# Nanobody mutants against a bacterial Zn-ribbon domain-containing OB-fold protein

The target was a bacterial Zn-ribbon domain-containing OB-fold protein.

Target sequence: MNNAHALAGDPYVAAFPENLPFWEAAARGRLLLPRCADCGQAHWHPRAHCPYCRSEAVRWEEASGRGTIHACTVIRRPDSHCVLAYVQVEEGPLMMTNIIDAAPEDLHIGMAVRCDFRATAEGRHAPVFRPA

Starting nanobody, numbered sequentially along its chain: QVQLQESGGGLVQAGGSLRLSCAASGTIENVISMGWYRQAPGKERELVAGIEFFGFTDYADSVKGRFTISRDNAKNTVYLQMNSLKPEDTAVYYCAVKIFDERRGFEPVEYWGQGTQVTVSS

Backbone model:
Amino acid sequence: MNNAHALAGDPYVAAFPENLPFWEAAARGRLLLPRCADCGQAHWHPRAHCPYCRSEAVRWEEASGRGTIHACTVIRRPDSHCVLAYVQVEEGPLMMTNIIDAAPEDLHIGMAVRCDFRATAEGRHAPVFRPA
Amino acid sequence: QVQLQESGGGLVQAGGSLRLSCAASGTIENVISMGWYRQAPGKERELVAGIEFFGFTDYADSVKGRFTISRDNAKNTVYLQMNSLKPEDTAVYYCAVKIFDERRGFEPVEYWGQGTQVTVSS
């Protein structure tokens, strides 16, 4: 009944079924990254083939959830705002994500952040980052 | 460069439905969000619905429960399903895409469609 049930009906997951392990782990608060066993590099966005060496030896690895802000911007809405960012995770890749729990004026490039998760309207959990 | 192709506008009676589509093509890497804005005569352009790359959505209060934004990530296409349309929804609807441009230090850059007219008659 949990997140696995919600994922079965989620068209976002259905569009890229090779990424199901990522979403299952996210439902449990764990960030996975794909890492190539042949060239050793982790990458983002998750793919079945390594974007660097094209190997199929891509395996899921649990990431630390730590990173730094590489770039960010604020999207203004009538009654709210959101912070969108690239975060450089410790494992190497840049992840496009949201920054939560911080005022925009307190954010800066290089700021340490830690992964958390936020549910979408469909019940899928997606990674977000907050001040460490 | 990003090109946006909008479709689905038109004339509809109050209570009716329309589905807008916006396909993005060109250099579409690093898409932050896609969304729909509208502008009625004499009014400012306002956000109608937005969807972020992980699927987080947001809606103007005036359309919540009636409009649904969705996207097909494989086609870089965003849709706006508009149900229970009211004359107040009459406007030009614009598709917008925001990206992080690596060559500009990851500054956000917005691209806009030409707009599609939606007219809701009583």
């Amino acid at each position: 009944m949990n997140n696995a049930h919600a994922l079965a009906g989620d068209p976002y997951v259905a569009a890229f079924p090779e990424n199901l392990p990522f979403w299952e782990a996210a439902a449990r608060g764990r960030l996975l990254l794909p890492r190539c066993a042949d060239c050793g590099q982790a990458h983002w966005h998750p793919r079945a083939h390594c974007p660097y060496c094209r190997s199929e030896a891509v395996r899921w690895e649990e990431a630390s959830g730590r990173g730094t802000i590489h770039a960010c911007t604020v999207i203004r809405r009538p009654d709210s705002h959101c912070v969108l960012a690239y975060v450089q995770v410790e494992e190497g890749p840049l992840m496009m994500t949201n920054i939560i729990d911080a005022a925009p004026e307190d954010l800066h490039i290089g700021m340490a952040v830690r992964c958390d998760f936020r549910a979408t309207a469909e019940g899928r959990h997606a990674p977000v980052f907050r001040p460490a | 460069q990003v090109q946006l192709q909008e479709s689905g506008g038109g004339l509809v009676q109050a209570g009716g439905s329309l589905r807008l589509s916006c396909a993005a093509s060109g250099t579409i890497e690093n898409v932050i969000s896609m969304g729909w804005y509208r502008q009625a005569p004499g009014k400012e352009r306002e956000l109608v619905a937005g969807i972020e790359f992980f699927g987080f959505t947001d809606y103007a209060d005036s359309v919540k429960g009636r409009f649904t934004i969705s996207r097909d990530n494989a086609k870089n296409t965003v849709y706006l399903q508009m149900n229970s349309l009211k004359p107040e929804d009459t406007a030009v609807y614009y598709c917008a895409v925001k990206i992080f441009d690596e060559r500009r230090g990851f500054e956000p850059v917005e691209y806009w469609g030409q707009g599609t007219q939606v007219t809701v008659s009583s």

Every structure and binding outcome described here came from computational prediction, and none was measured.

## CDR2 and CDR1

The first mutant was F54L, in CDR2. The binder's F54 lay against target W23, W44, A126 and P127, with a backbone hydrogen bond to target R124. The mutation was predicted to weaken binding and was dropped. No reliable pose emerged, but leucine may have been a poor substitute for a broad ring beside two tryptophans.

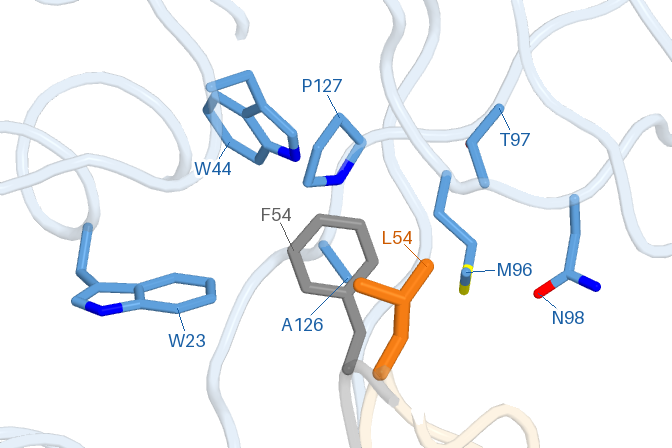
F54L near target W23, W44, A126 and P127, with the old side chain gray, the new one orange and target residues blue. Here and below, any dashes link polar atoms that lie close in one sampled model; the description keeps to bonds found in a majority of the models.

I32L altered a CDR1 residue that touched target L84 and M96. It was predicted to strengthen binding, and this mutant became the working design. Leucine kept both partners, while binder K98 gained contact with target L84 and binder E52 lost its hydrogen bond to target N98. Removing isoleucine's branch next to the backbone may have eased the fit.

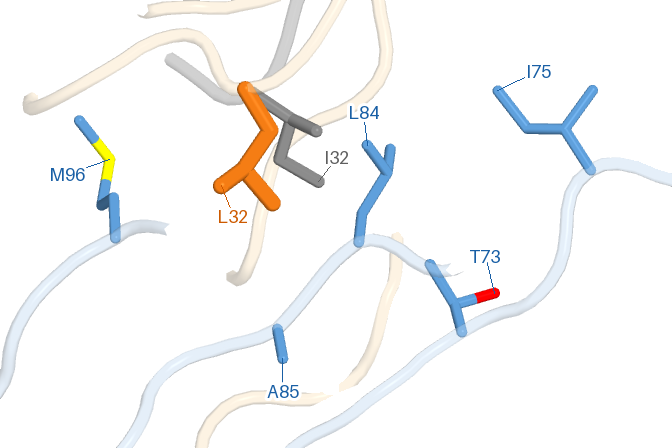
I32L beside target L84, A85 and M96.

E52I replaced a CDR2 glutamate that rested on target L84. Binding was predicted to weaken sharply, so E52 stayed. The mutant could not be placed with confidence. One possible reason was that this site needed a polar or charged group, despite the neighboring leucine.

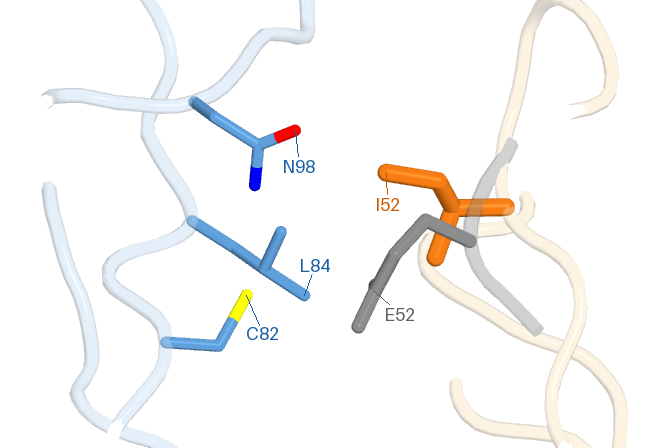
E52I with target C82, L84 and N98.

## CDR3 near target H70

In CDR3, F106Y added a hydroxyl to a ring that contacted target H70, A71, Y86 and L94. The mutation was predicted to strengthen binding and was kept. Tyrosine met the same four residues, while elsewhere binder F54 reached target F22 and binder R71 reached target Y12. The hydroxyl made no new hydrogen bond to the target, so the local contacts did not explain the gain.

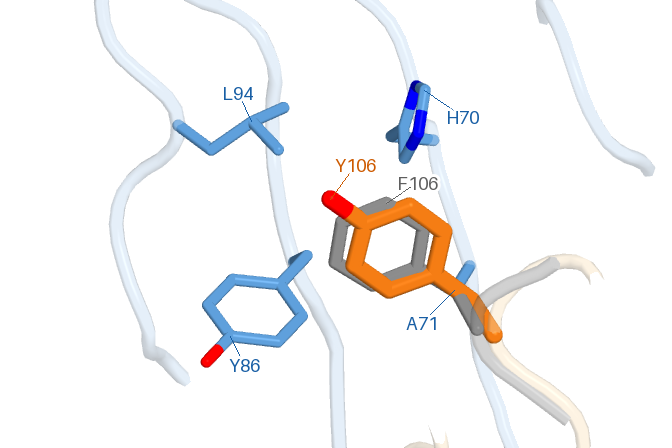
F106Y among target H70, A71, Y86 and L94.

## Along CDR2

D58W replaced an aspartate that lay against target R77 and formed a salt bridge with it. Predicted binding strengthened, and W58 joined the working design. Tryptophan gave up the salt bridge but covered target R77 and P78, and binder F53 gained a backbone hydrogen bond to target Y12. An aromatic face can pair well with arginine's flat, charged end, which probably outweighed the lost ion pair.

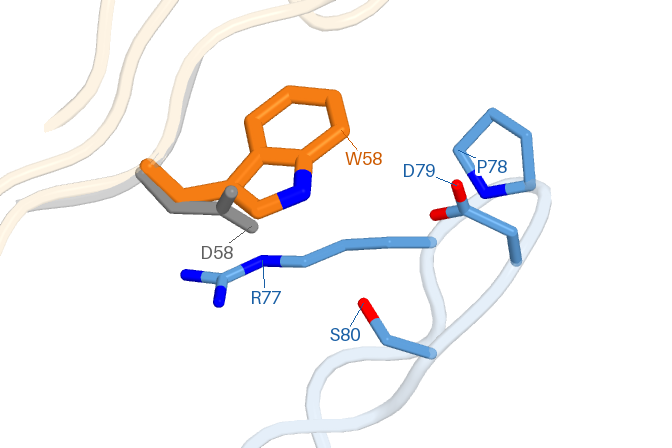
D58W alongside target R77, P78, D79 and S80.

Binder F56 sat among target R118, T120, A126 and V128 when F56Y was tried. This mutation was predicted to weaken binding and was set aside. Tyrosine retained those contacts and added hydrogen bonds to the backbone of target R118 and A126. The new bonds may not have repaid the cost of stripping water from the hydroxyl.

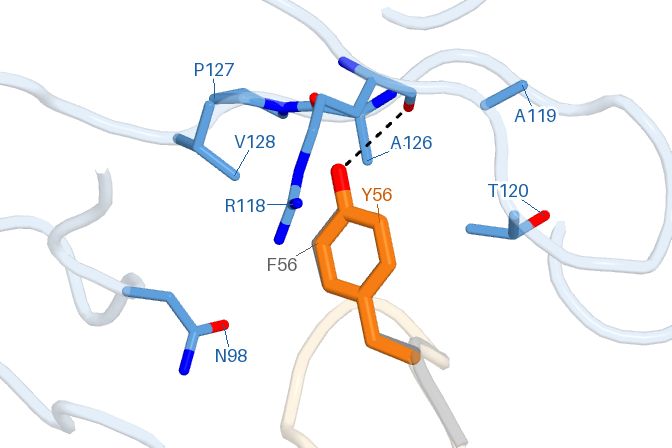
F56Y with target R118, T120, A126 and V128.

F53Q changed a residue that touched target H45 and M96 and made the backbone hydrogen bond to target Y12. The prediction was weaker binding, and F53 remained. Glutamine contacted target M96 and hydrogen-bonded to its backbone, but lost the other two partners. Binder F54 and F56 also lost target W44 and V128, respectively. New contacts from binder F56 and K98 apparently did not make up for the disturbed aromatic packing.

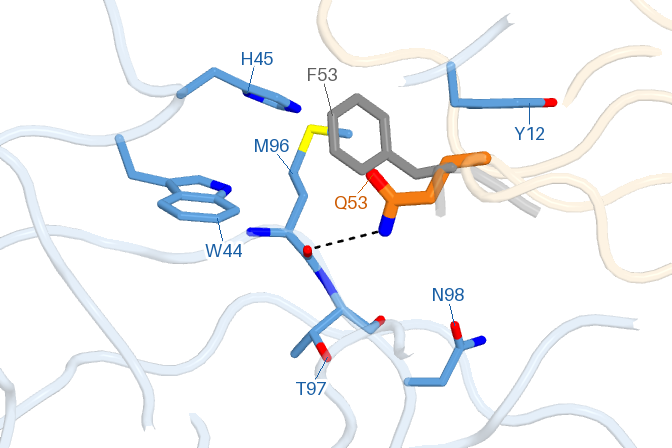
F53Q near target Y12, W44, H45 and M96.

E52A shortened the binder's glutamate, which by now formed a salt bridge with target R77 and touched target C82. It was predicted to weaken binding greatly and was discarded. As with isoleucine, no dependable pose resulted. Similar losses with a small and a bulky nonpolar residue suggested that the carboxylate itself mattered.

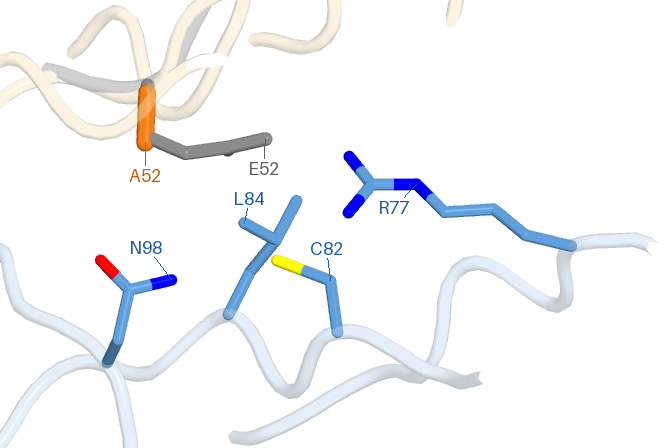
E52A laid onto the earlier design's pose, with target R77, C82, L84 and N98.

## CDR1 over target L84

S33W enlarged a CDR1 serine whose only partner was target L84. The mutation was predicted to strengthen binding and was carried forward. Tryptophan spanned target I75 and L84, likely burying more of their hydrophobic surface. Binder E52 regained its hydrogen bond to target N98, while binder F53 lost its bond to target Y12.

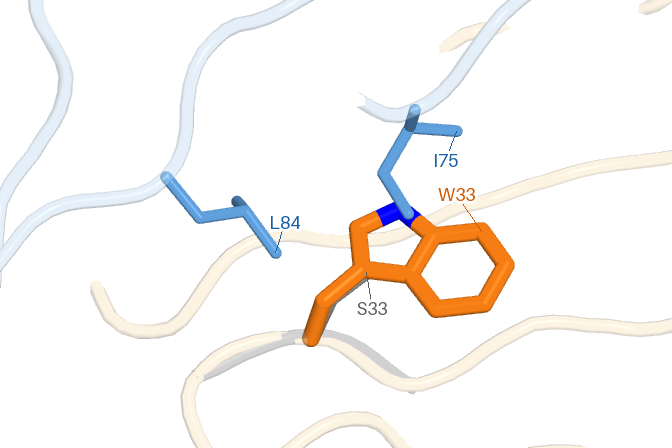
S33W beside target I75 and L84.

Next door, L32A trimmed a leucine that contacted target L84, A85 and M96. Binding was predicted to strengthen, so the working design took A32. Alanine still touched target L84 and M96. Binder N30, F54 and F56 gained contacts with target M96, T97 and A119, respectively, although binder E29 lost a salt bridge to target R47. With bulky W33 now adjacent in the binder, less crowding at position 32 may have let the loops settle closer.

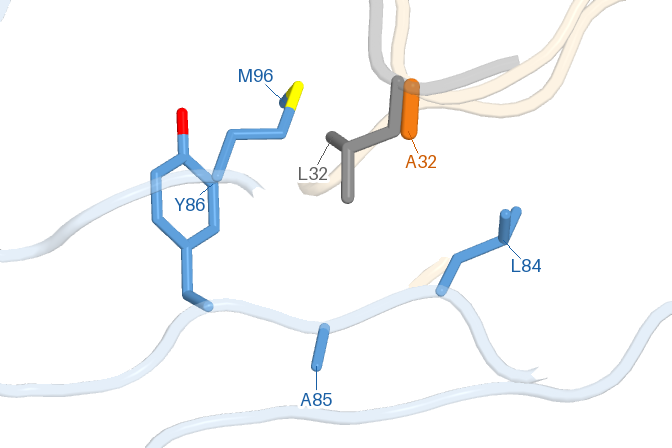
L32A with target L84, A85, Y86 and M96.

## CDR3 across the target's strands

P108A replaced a CDR3 proline lying on target T73. Predicted binding was essentially unchanged, and P108 was retained. Alanine made the same contact, suggesting that proline's rigid ring was not essential.

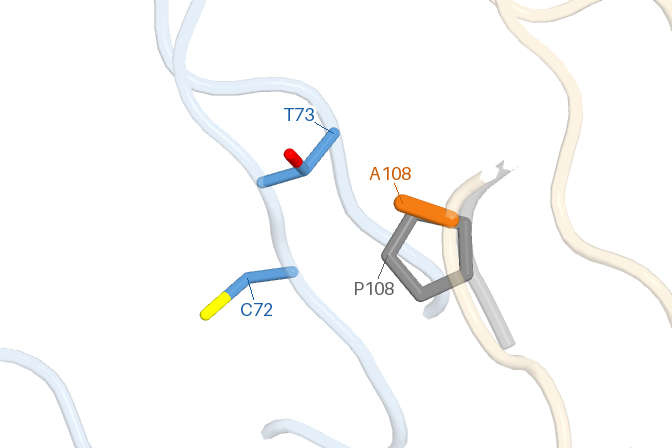
P108A next to target C72 and T73.

E102Q removed the charge from a binder residue that only grazed target Y86. It was predicted to leave binding about the same and was not adopted. Glutamine's contact was just as marginal, so this position probably contributed little.

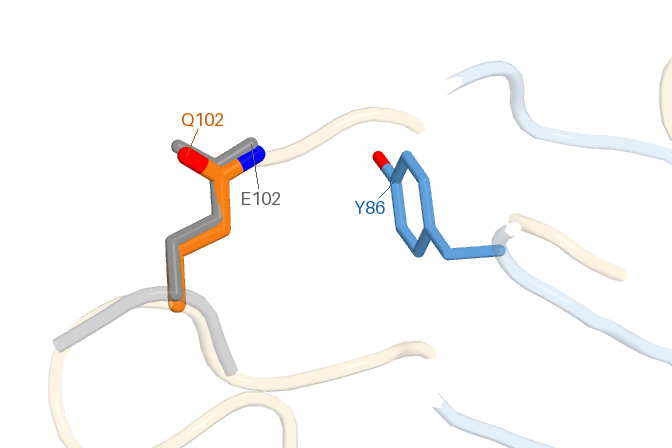
E102Q near target Y86.

F100Q exchanged a ring that contacted target A71, C72, T73, L84, A85 and Y86 for an amide. A large weakening of binding was predicted, and F100 stayed. Glutamine kept only target Y86, and binder N30, A32 and F56 each lost a contact too. The phenylalanine seemed to fill a largely hydrophobic site across two strands, helping to seat the other loops.

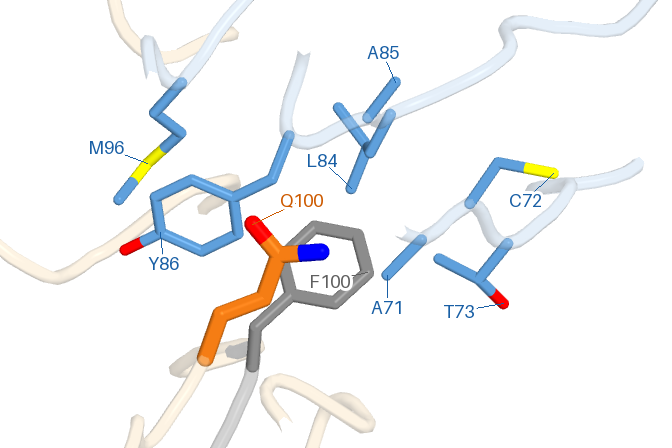
F100Q among target A71, C72, T73, L84, A85 and Y86.

Y106M replaced the binder tyrosine that now touched target H70, Y86 and L94. The mutation made little difference to predicted binding, so Y106 remained. Methionine kept target H70 and Y86 but lost L94. A ring was apparently not required, though the contacts did not show why phenylalanine had fared worse than tyrosine.

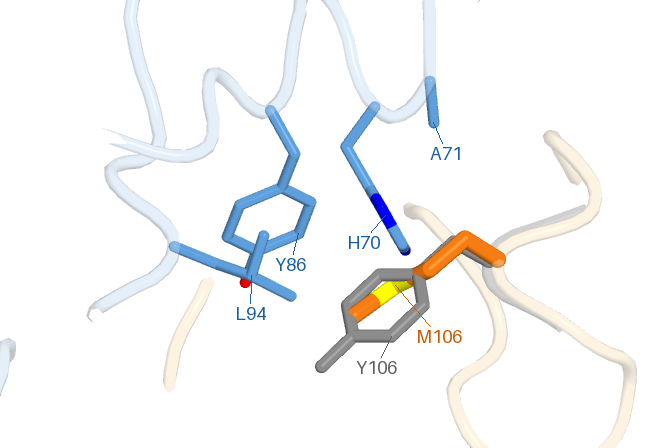
Y106M with target H70, A71, Y86 and L94.

## The target segment from I75 to P78

W33V reduced the CDR1 side chain that covered target I75 and L84. It was predicted to weaken binding severely and was rejected. Valine still touched both residues, but binder N30 lost target M96 and binder K98 lost target L84, while binder E29 and E52 gained contacts. Valine probably buried much less surface than tryptophan despite having the same partners.

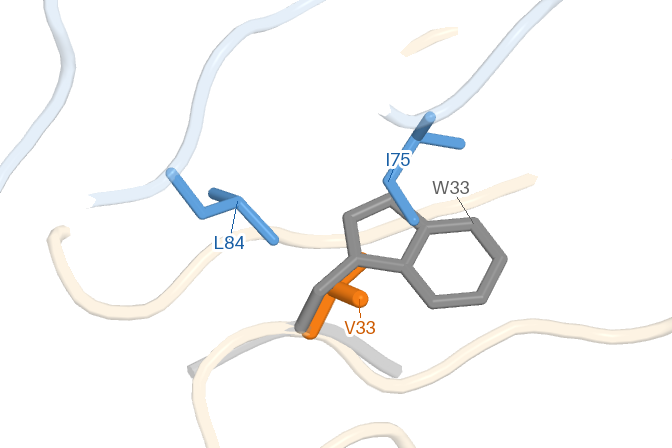
W33V beside target I75 and L84.

In CDR2, W58Y changed the ring resting on target R77 and P78. Predicted binding held about level, and the working design kept W58. Tyrosine contacted only target R77, which suggested that an aromatic face against the arginine mattered more than reaching the proline.

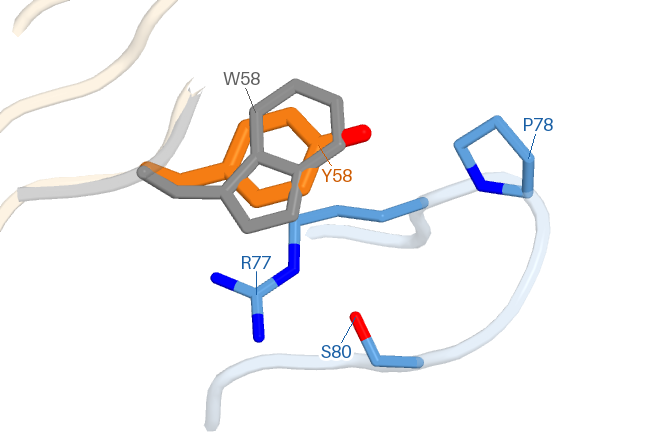
W58Y alongside target R77, P78 and S80.

## The whole interface

The best design carried I32A, S33W, D58W and F106Y. Together these mutations were predicted to strengthen binding greatly over the starting nanobody, and the interface was modelled with confidence.

Final sequence: QVQLQESGGGLVQAGGSLRLSCAASGTIENVAWMGWYRQAPGKERELVAGIEFFGFTWYADSVKGRFTISRDNAKNTVYLQMNSLKPEDTAVYYCAVKIFDERRGYEPVEYWGQGTQVTVSS

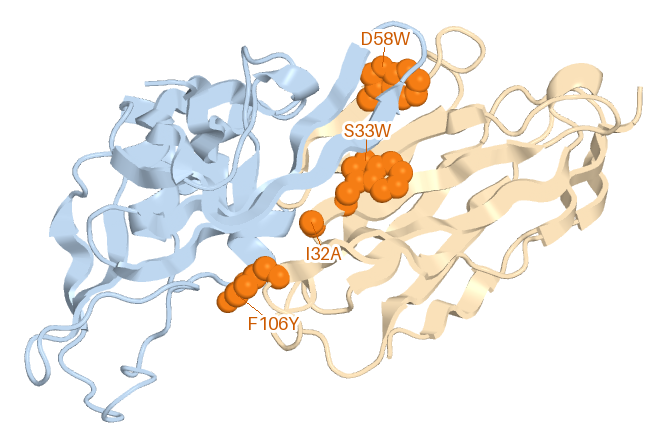
The final complex, with the target pale blue, the binder pale orange and the side chains that differ from the start as orange spheres.

The predictions favored a binder that spread aromatic side chains over this target. In CDR3, F100 appeared to anchor the binder across target A71 to T73 and L84 to Y86. In CDR2, phenylalanine was preferred to the one alternative tried at each of three positions: 53 against target H45 and M96, 54 against target W23 and W44, and 56 against target R118, A126 and V128. Binder E52 supplied the key polar contacts, pairing with target R77 and N98, while tryptophan or tyrosine at binder position 58 lay against the same arginine.

In CDR1, the favored arrangement was a small alanine at 32 beside a large tryptophan at 33, over target I75, L84 and M96. Binder position 106 accepted tyrosine or methionine, and positions 102 and 108 tolerated the mutations tried.

The changes to avoid, on these predictions, were above all a nonpolar residue at binder position 52, glutamine at 100 and valine in place of W33. Leucine at 54, glutamine at 53 and tyrosine at 56 were also disfavored, the last two even though they formed new hydrogen bonds to the target.